# Substitutions in a minibinder against a STAS/SEC14 domain-containing protein

The target was a STAS/SEC14 domain-containing protein from Hyphomicrobiales.

Target sequence: MVSLDIGADAILTLRYLPPYLDSDERAYLDALARIGERAEPYVLLTIFGGRRALSQAGEREQALWFKATKARLSQFCQACAIIRPDADEKTAEIFRRLWPFPIIAGREEEAGRAFLLQHQAAVP

Starting binder sequence: QSIYEKLEKLFEEAMEYLSSHGYELDSDPFLEYASFAMIGGISEESAERLMREIEKELKEFKKKQ

The two are predicted to dock like this:
Amino acid sequence: MVSLDIGADAILTLRYLPPYLDSDERAYLDALARIGERAEPYVLLTIFGGRRALSQAGEREQALWFKATKARLSQFCQACAIIRPDADEKTAEIFRRLWPFPIIAGREEEAGRAFLLQHQAAVP
Amino acid sequence: QSIYEKLEKLFEEAMEYLSSHGYELDSDPFLEYASFAMIGGISEESAERLMREIEKELKEFKKKQ
């Protein structure tokens, strides 16, 4: 199951969770495309159930998306949290070397939400 | 040492080398590695290819010194 939505806390939330469907890879890549098209500030929460491999074509499309959107994400993404069962500090360190926004990675959704709320600018 | 551990070590060494020389860290192999870190999965074939691409980038970069 894949979903992309903004809840009451104004956190853009991507979920890629069991039960997994054959259509989920396309839905995930389409959700990434919609995130990359945003042209206003947001904070991003990504939640993965883990142990789901992309096809090689899907791996390549995801990589191309990161390349194509690096500048736009750097401009509009104010913070990102990466949540999955095997995420740790090394996950976050990879992203911090490549993107300028604050990043947390871990296993607990609530920790990710708390981090994002701290970095979600209260625009006057 | 697994292929994934070798790739992780190579990525960190390459990123440290490039950053210590003041170079931009935005080439395709480094962004591709980050894409796999987000979803938490990379195939063995992609890991082997990515190792070769990162090694090539480092070699080319060192030649420009």
């Amino acid at each position: 199951m894949v979903s992309l939505d903004i809840g009451a806390d104004a956190i853009l939330t991507l979920r890629y969770l069991p039960p997994y469907l054959d259509s989920d890879e396309r839905a995930y890549l389409d959700a990434l495309a919609r995130i990359g098209e945003r042209a206003e500030p947001y904070v991003l929460l990504t939640i993965f159930g883990g142990r789901r491999a992309l096809s090689q074509a899907g791996e390549r499309e995801q990589a191309l998306w990161f390349k194509a959107t690096k500048a736009r994400l750097s401009q509009f993404c104010q913070a990102c949290a990466i949540i999955r069962p095997d995420a740790d500090e090394k996950t976050a360190e990879i992203f911090r070397r490549l993107w300028p926004f604050p990043i947390i990675a871990g296993r607990e959704e609530e920790a990710g939400r708390a981090f994002l709320l701290q970095h979600q600018a209260a625009v006057p | 040492q697994s292929i994934y551990e070798k790739l992780e070590k190579l990525f960190e060494e390459a990123m440290e080398y490039l950053s210590s020389h003041g170079y931009e860290l935005d080439s395709d192999p480094f962004l591709e590695y980050a894409s796999f870190a987000m979803i938490g999965g990379i195939s063995e074939e992609s890991a082997e290819r990515l190792m070769r691409e990162i090694e090539k980038e480092l070699k080319e970069f060192k030649k420009k010194q």

All structures and binding effects described here were computed rather than measured.

## Candidate 1: E8V, F36R, M38H, I39N

In the starting binder, Glu8 of helix 1 formed a salt bridge with target Lys90. In helix 2, Phe36 touched target Glu59, while Met38 and Ile39 lay against a hydrophobic target patch including Tyr28, Phe48 and Phe95. The combined change was predicted to hurt binding severely. No reliable bound arrangement emerged. Polar side chains probably suited the patch poorly, although no substitution was tested alone.

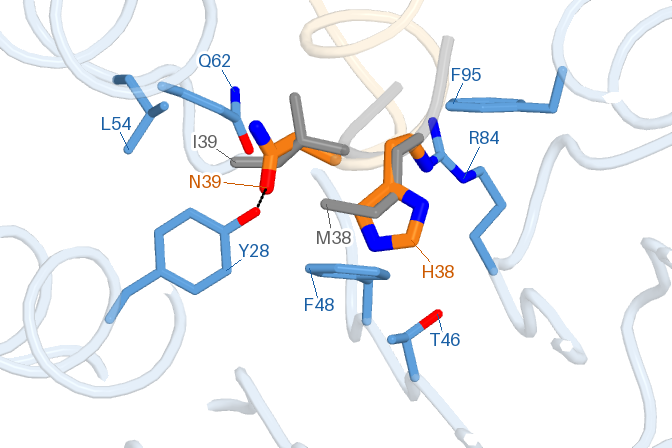
M38H and I39N, with old side chains gray, new ones orange, and target residues including Tyr28, Phe48 and Phe95 blue. Each close-up shows one of several predicted models, with close polar atoms joined by dashes; the text counts only contacts that most of the models share.

## Candidate 2: G41A

Gly41, in the binder loop after helix 2, had no persistent target contact. Variant G41A behaved in the predictions as a greatly improved binder and became the parent, the design on which further substitutions were made. Ala41 rested against target loop residues Arg51, Arg52 and Ala53. Its methyl group probably supplied missing packing and may also have restrained the binder loop.

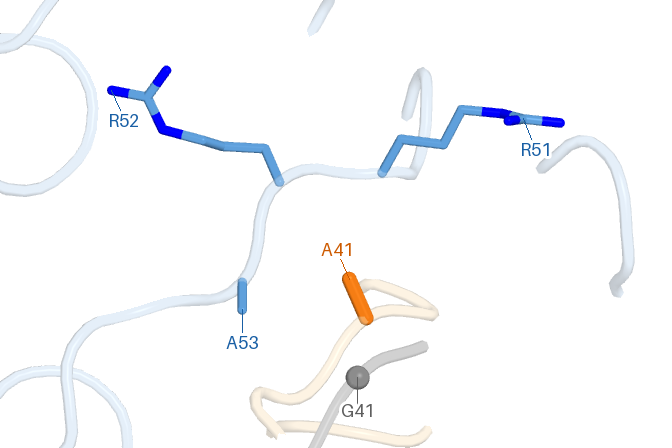
G41A beside target Arg51, Arg52 and Ala53.

## Candidate 3: S27E

Binder Ser27, in the loop before helix 2, made no lasting contact with the target. S27E was expected to weaken binding and was dropped. Glu27 found no partner either, so its own contacts offered no explanation. The effect may have been indirect, since helix 2 lost packing against target Arg60, Ala63 and Phe66.

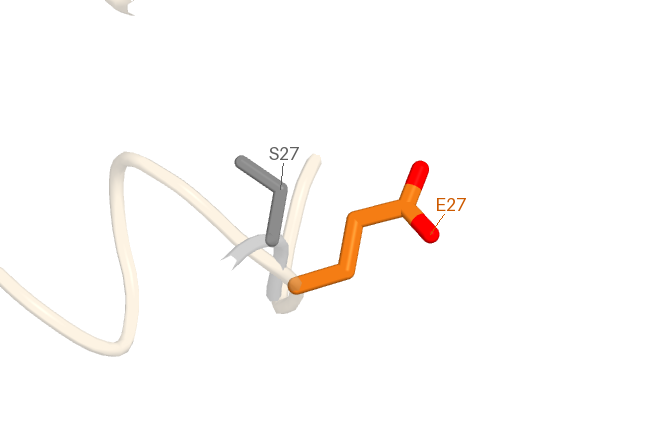
S27E, with no target residue near enough to be drawn.

## Candidate 4: I39T

Binder Ile39 lay against target Tyr28, Phe48 and Leu54. The I39T change hurt predicted binding, and the parent was retained. Thr39 kept both aromatic contacts but lost target Leu54, suggesting that the smaller, more polar side chain covered the patch less well.

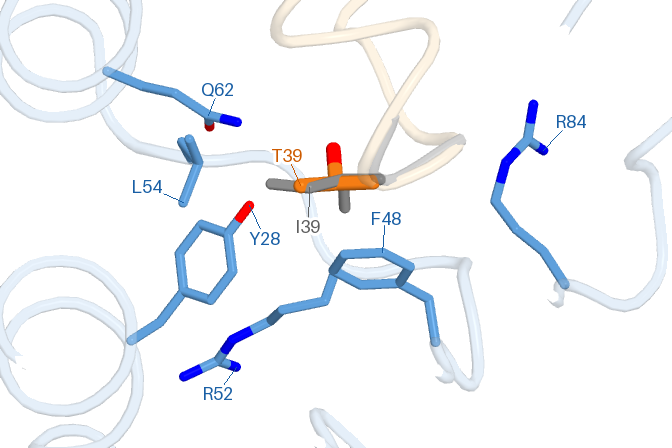
I39T near target Tyr28, Phe48 and Leu54.

## Candidate 5: S35T, I39T

Here I39T accompanied a substitution at Ser35 of binder helix 2, which touched target Gln62 and hydrogen-bonded to the backbone of target Glu59 and Ala63. The variant was modelled as a severely compromised binder and was discarded. Thr35 contacted target Gln62, Ala63 and Phe66 without those hydrogen bonds, which may have compounded the cost of I39T in this background.

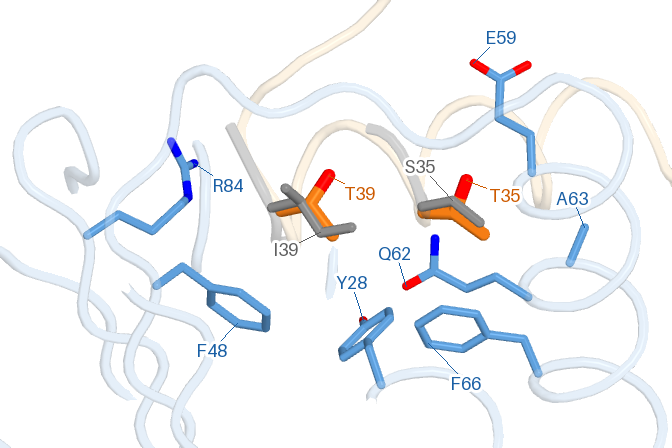
I39T and S35T near target Tyr28, Phe48, Gln62 and Phe66.

## Candidate 6: M38E, G40K, I42Y, E45S

Binder Met38 nestled among target Phe48, Phe66, Ile82, Phe95 and Trp99. Gly40 and Ile42 in the following loop, and Glu45 in helix 3, only grazed the target. These substitutions were expected to weaken binding greatly and were not kept. The complex could not be modelled with confidence. Burying a charge at position 38 was a plausible cause, though the other substitutions may have contributed.

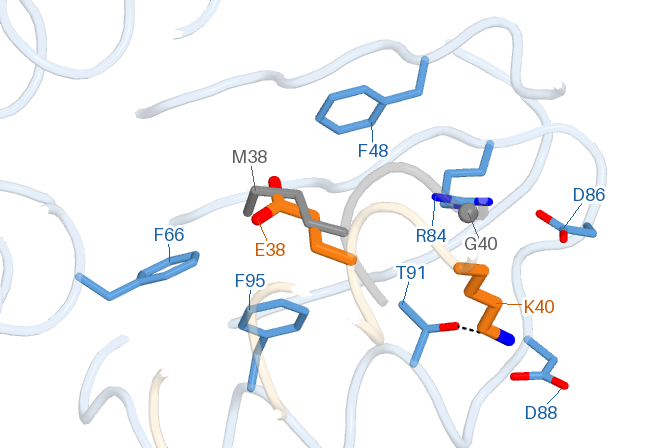
M38E and G40K near target Phe48, Phe66, Arg84 and Phe95.

## Candidate 7: A41N, R49Y

Binder Ala41 touched target Arg51 through Ala53, and Arg49 in binder helix 3 formed a salt bridge with target Glu59. The double change hurt computed binding, so the parent stood. Asn41 retained only target Ala53, and Tyr49 had no stable partner. Either the reduced loop packing or the lost charge pair could have been responsible.

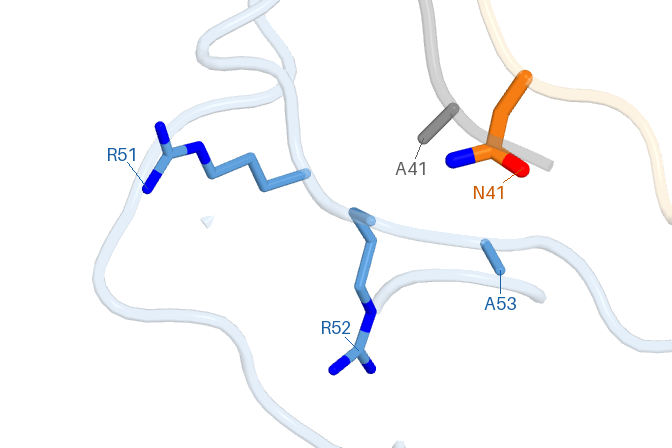
A41N beside target Arg51, Arg52 and Ala53.

## Candidate 8: L25M, S35T, I39T, E53A

The helix 2 pair from candidate 5 returned with substitutions at binder Leu25, a loop residue that brushed target Arg97, and binder Glu53, a helix 3 residue without lasting contacts. This variant behaved as an improved binder in the predictions, and all four substitutions passed into the new parent.

Met25 lightly touched target Ile94, Arg97 and Leu98, Thr35 met target Glu59 and Gln62, and Thr39 met target Tyr28 and Phe48. Binder Ala53 remained unengaged. L25M, E53A or both evidently offset the unfavorable threonine pair, but the contacts did not show how.

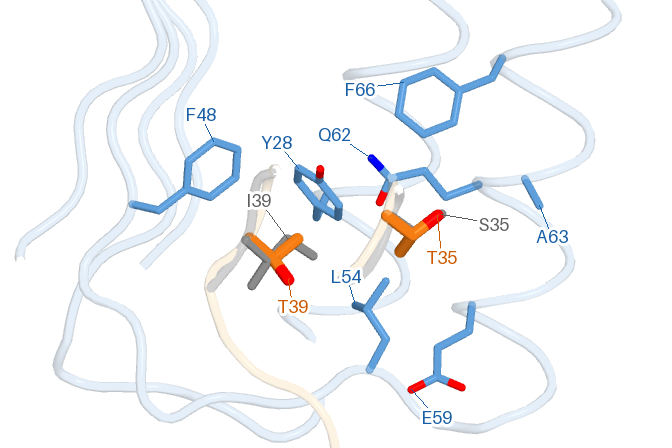
I39T and S35T near target Tyr28, Phe48, Glu59 and Gln62.

## Candidate 9: A34G, T35I, A41G, S43M

In binder helix 2, Ala34 contacted target Phe66 and Phe95, and Thr35 contacted target Glu59 and Gln62. In the next loop, Ala41 met target Arg51 through Ala53, and Ser43 skimmed the last of these. The set was expected to weaken binding sharply and was rejected. The binder shifted, with Ile35 reaching target Phe66 and Leu98 and Met43 reaching target Ser55 and Gln56. Both glycines made only faint contact, so lost methyl packing and added flexibility probably outweighed the gains.

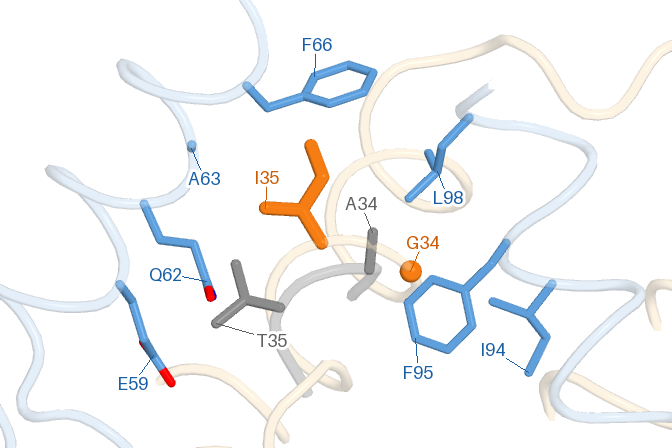
T35I and A34G near target Gln62, Phe66, Phe95 and Leu98.

## Candidate 10: M25Y, Y33F

Binder Met25 lay loosely against target Ile94, Arg97 and Leu98, while Tyr33 of binder helix 2 leaned on target Ile94. The change was predicted to hurt binding badly and was not carried forward. Tyr25 packed against target Arg97, Phe33 kept the Ile94 contact, and binder Arg49 lost its contact with target Gln56. These modest differences did not explain so large an effect.

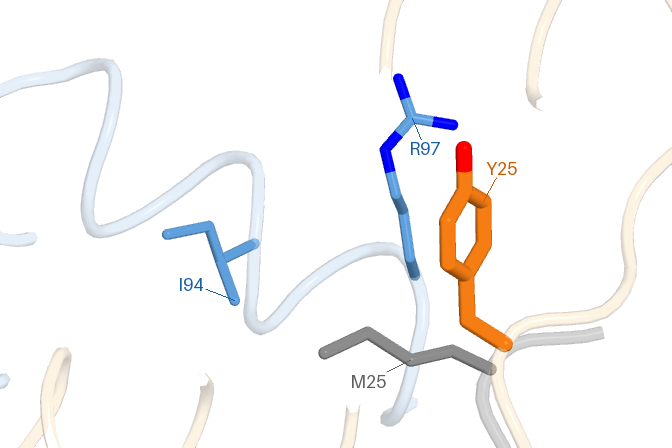
M25Y beside target Ile94 and Arg97.

## Candidate 11: E32L, S46R

Glu32 in binder helix 2 only skimmed target Glu59 and Ala63, and Ser46 in binder helix 3 hydrogen-bonded to that same glutamate. The variant was modelled as an improved binder and became the parent.

Leu32 packed against target Glu59 and Ala63. Arg46 touched target Gln56 and formed a salt bridge with Glu59, taking over both roles from binder Arg49. Removing a negative charge and adding a positive one near the target carboxylate probably helped, although the two effects were not separated.

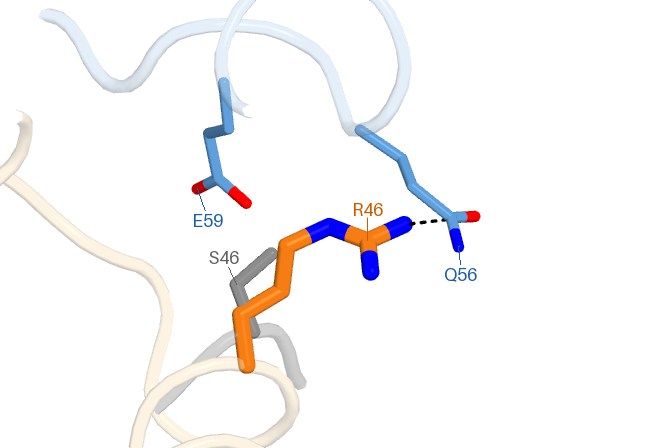
S46R beside target Gln56 and Glu59.

## Candidate 12: F11Y

Phe11 in binder helix 1 rested on target Ile94. F11Y was expected to leave binding about as it was, and the parent was retained. Tyr11 made the same contact, suggesting that the ring did the packing and the hydroxyl added little.

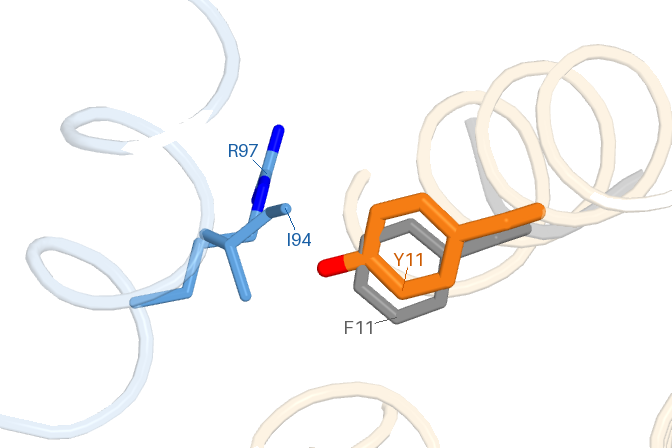
F11Y near target Ile94 and Arg97.

## Candidate 13: D26E, L31K, L32A, A37G

Binder loop residue Asp26 grazed target Lys67. In helix 2, Leu31 and Leu32 together covered target Glu59, Ala63 and Lys67, while Ala37 touched target Ile94 and Phe95 and made a backbone hydrogen bond to target Arg84. The combined change greatly hurt predicted binding and was discarded. No dependable complex was obtained. Likely contributors were the loss of nonpolar packing and repulsion between binder Lys31 and target Lys67.

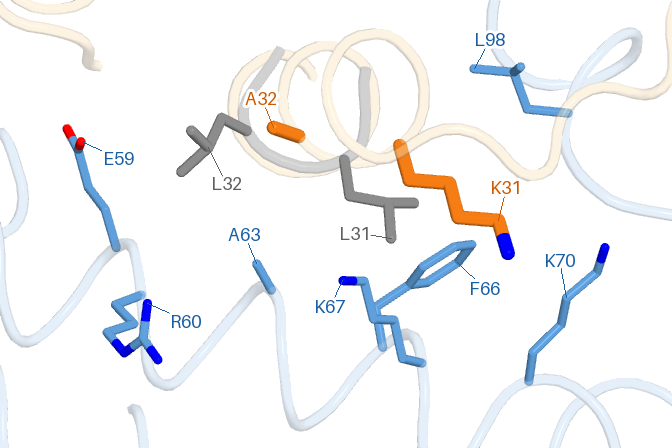
L31K and L32A near target Glu59, Ala63, Lys67 and Lys70.

## Candidate 14: F11Y, R46K

Binder Phe11 contacted target Ile94, and binder Arg46 engaged target Gln56 and Glu59. In the predictions, this variant behaved as a compromised binder, so the parent stood. Tyr11 kept its contact. Lys46 preserved the salt bridge and hydrogen-bonded to the backbone of target Leu54, but lost Gln56. Because F11Y alone was about neutral, R46K was the likelier cause, suggesting that arginine's shape mattered as well as its charge.

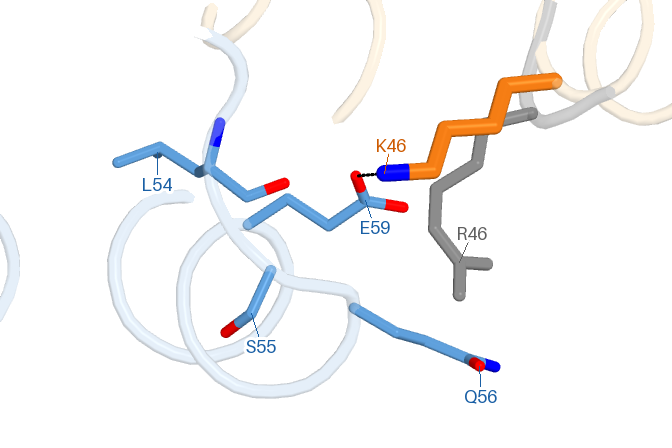
R46K near target Leu54, Ser55, Gln56 and Glu59.

## Candidate 15: A14V, D26S, L32Q, M38F

In the binder, Ala14 of helix 1 had no regular target partner, Asp26 brushed target Lys67, Leu32 covered target Glu59 and Ala63, and Met38 occupied the hydrophobic pocket. The substitutions were expected to weaken binding greatly and were dropped. Val14 and Ser26 made no lasting contacts, and Gln32 scarcely reached target Ala63. Phe38 kept methionine's partners and added target Thr46, but a rigid ring may have fitted less comfortably than a flexible chain.

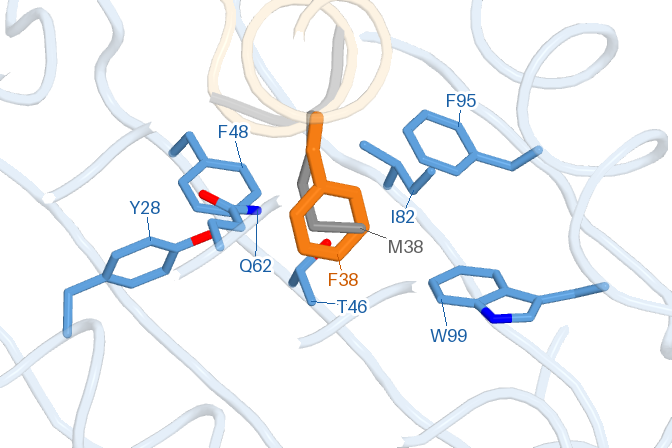
M38F among target Thr46, Phe48, Ile82, Phe95 and Trp99.

## Candidate 16: F11Y, S19D, L32Q, M38F

L32Q and M38F recurred with F11Y and a substitution at Ser19 of binder helix 1, which hydrogen-bonded to target Arg97. The change hurt computed binding, though less than in candidate 15, and was not kept. Asp19 lost the hydrogen bond, Gln32 made only glancing contacts, and Tyr11 and Phe38 packed as in earlier candidates. The repeated decline cast suspicion on L32Q and M38F without isolating either.

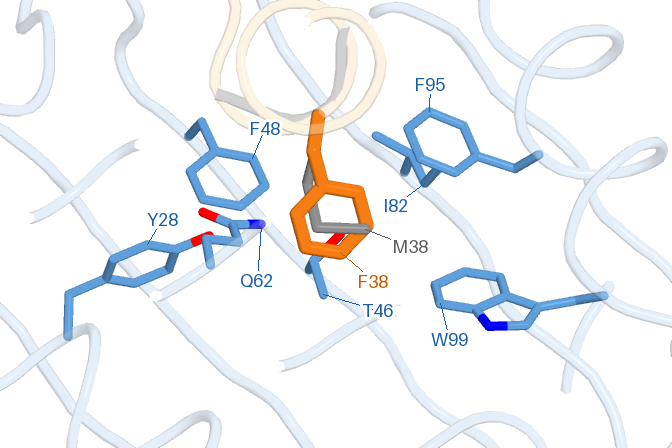
M38F with target Tyr28, Thr46, Phe48, Phe95 and Trp99.

## The final design

Candidate 11 was the best design overall, with predicted binding far better than that of the starting binder. It carried L25M, E32L, S35T, I39T, G41A, S46R and E53A, and its interface was modelled with confidence.

Final sequence: QSIYEKLEKLFEEAMEYLSSHGYEMDSDPFLLYATFAMTGAISEERAERLMRAIEKELKEFKKKQ

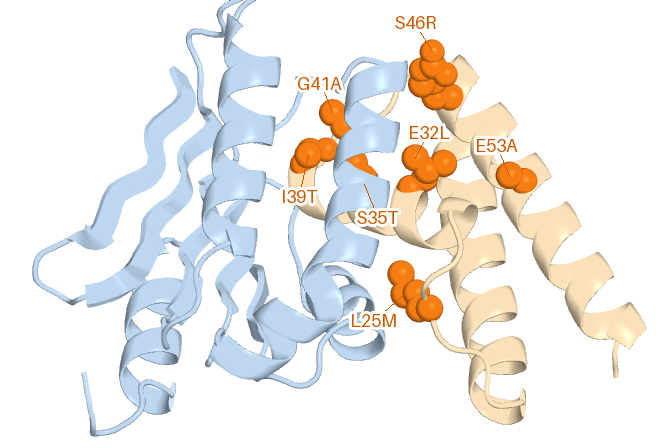
The final complex, with the target pale blue, the binder pale orange and side chains that differ from the start as orange spheres.

## What the target wanted from a binder

The predictions favored a largely nonpolar face on binder helix 2. Met38 sat among target Phe48, Phe66, Ile82, Phe95 and Trp99, supported by the binder's small Ala34 and Ala37 and by leucines at positions 31 and 32. Aromatic rings at binder positions 11 and 33 covered target Ile94. The clearest single gain came from alanine at position 41, against target Arg51 through Ala53.

Around this core, the favored design paired Arg46 with target Glu59, Glu8 and Glu12 with target Lys90, and Ser19 with target Arg97. Threonines at binder positions 35 and 39 were favored only in the company of L25M and E53A.

The predictions disfavored glutamate at binder position 27, I39T alone and probably lysine at 46. They also disfavored combinations that replaced Met38 with a polar, charged or aromatic residue, put glycine at 34, 37 or 41, or removed the leucines at 31 and 32, although the individual costs within those combinations remained unresolved.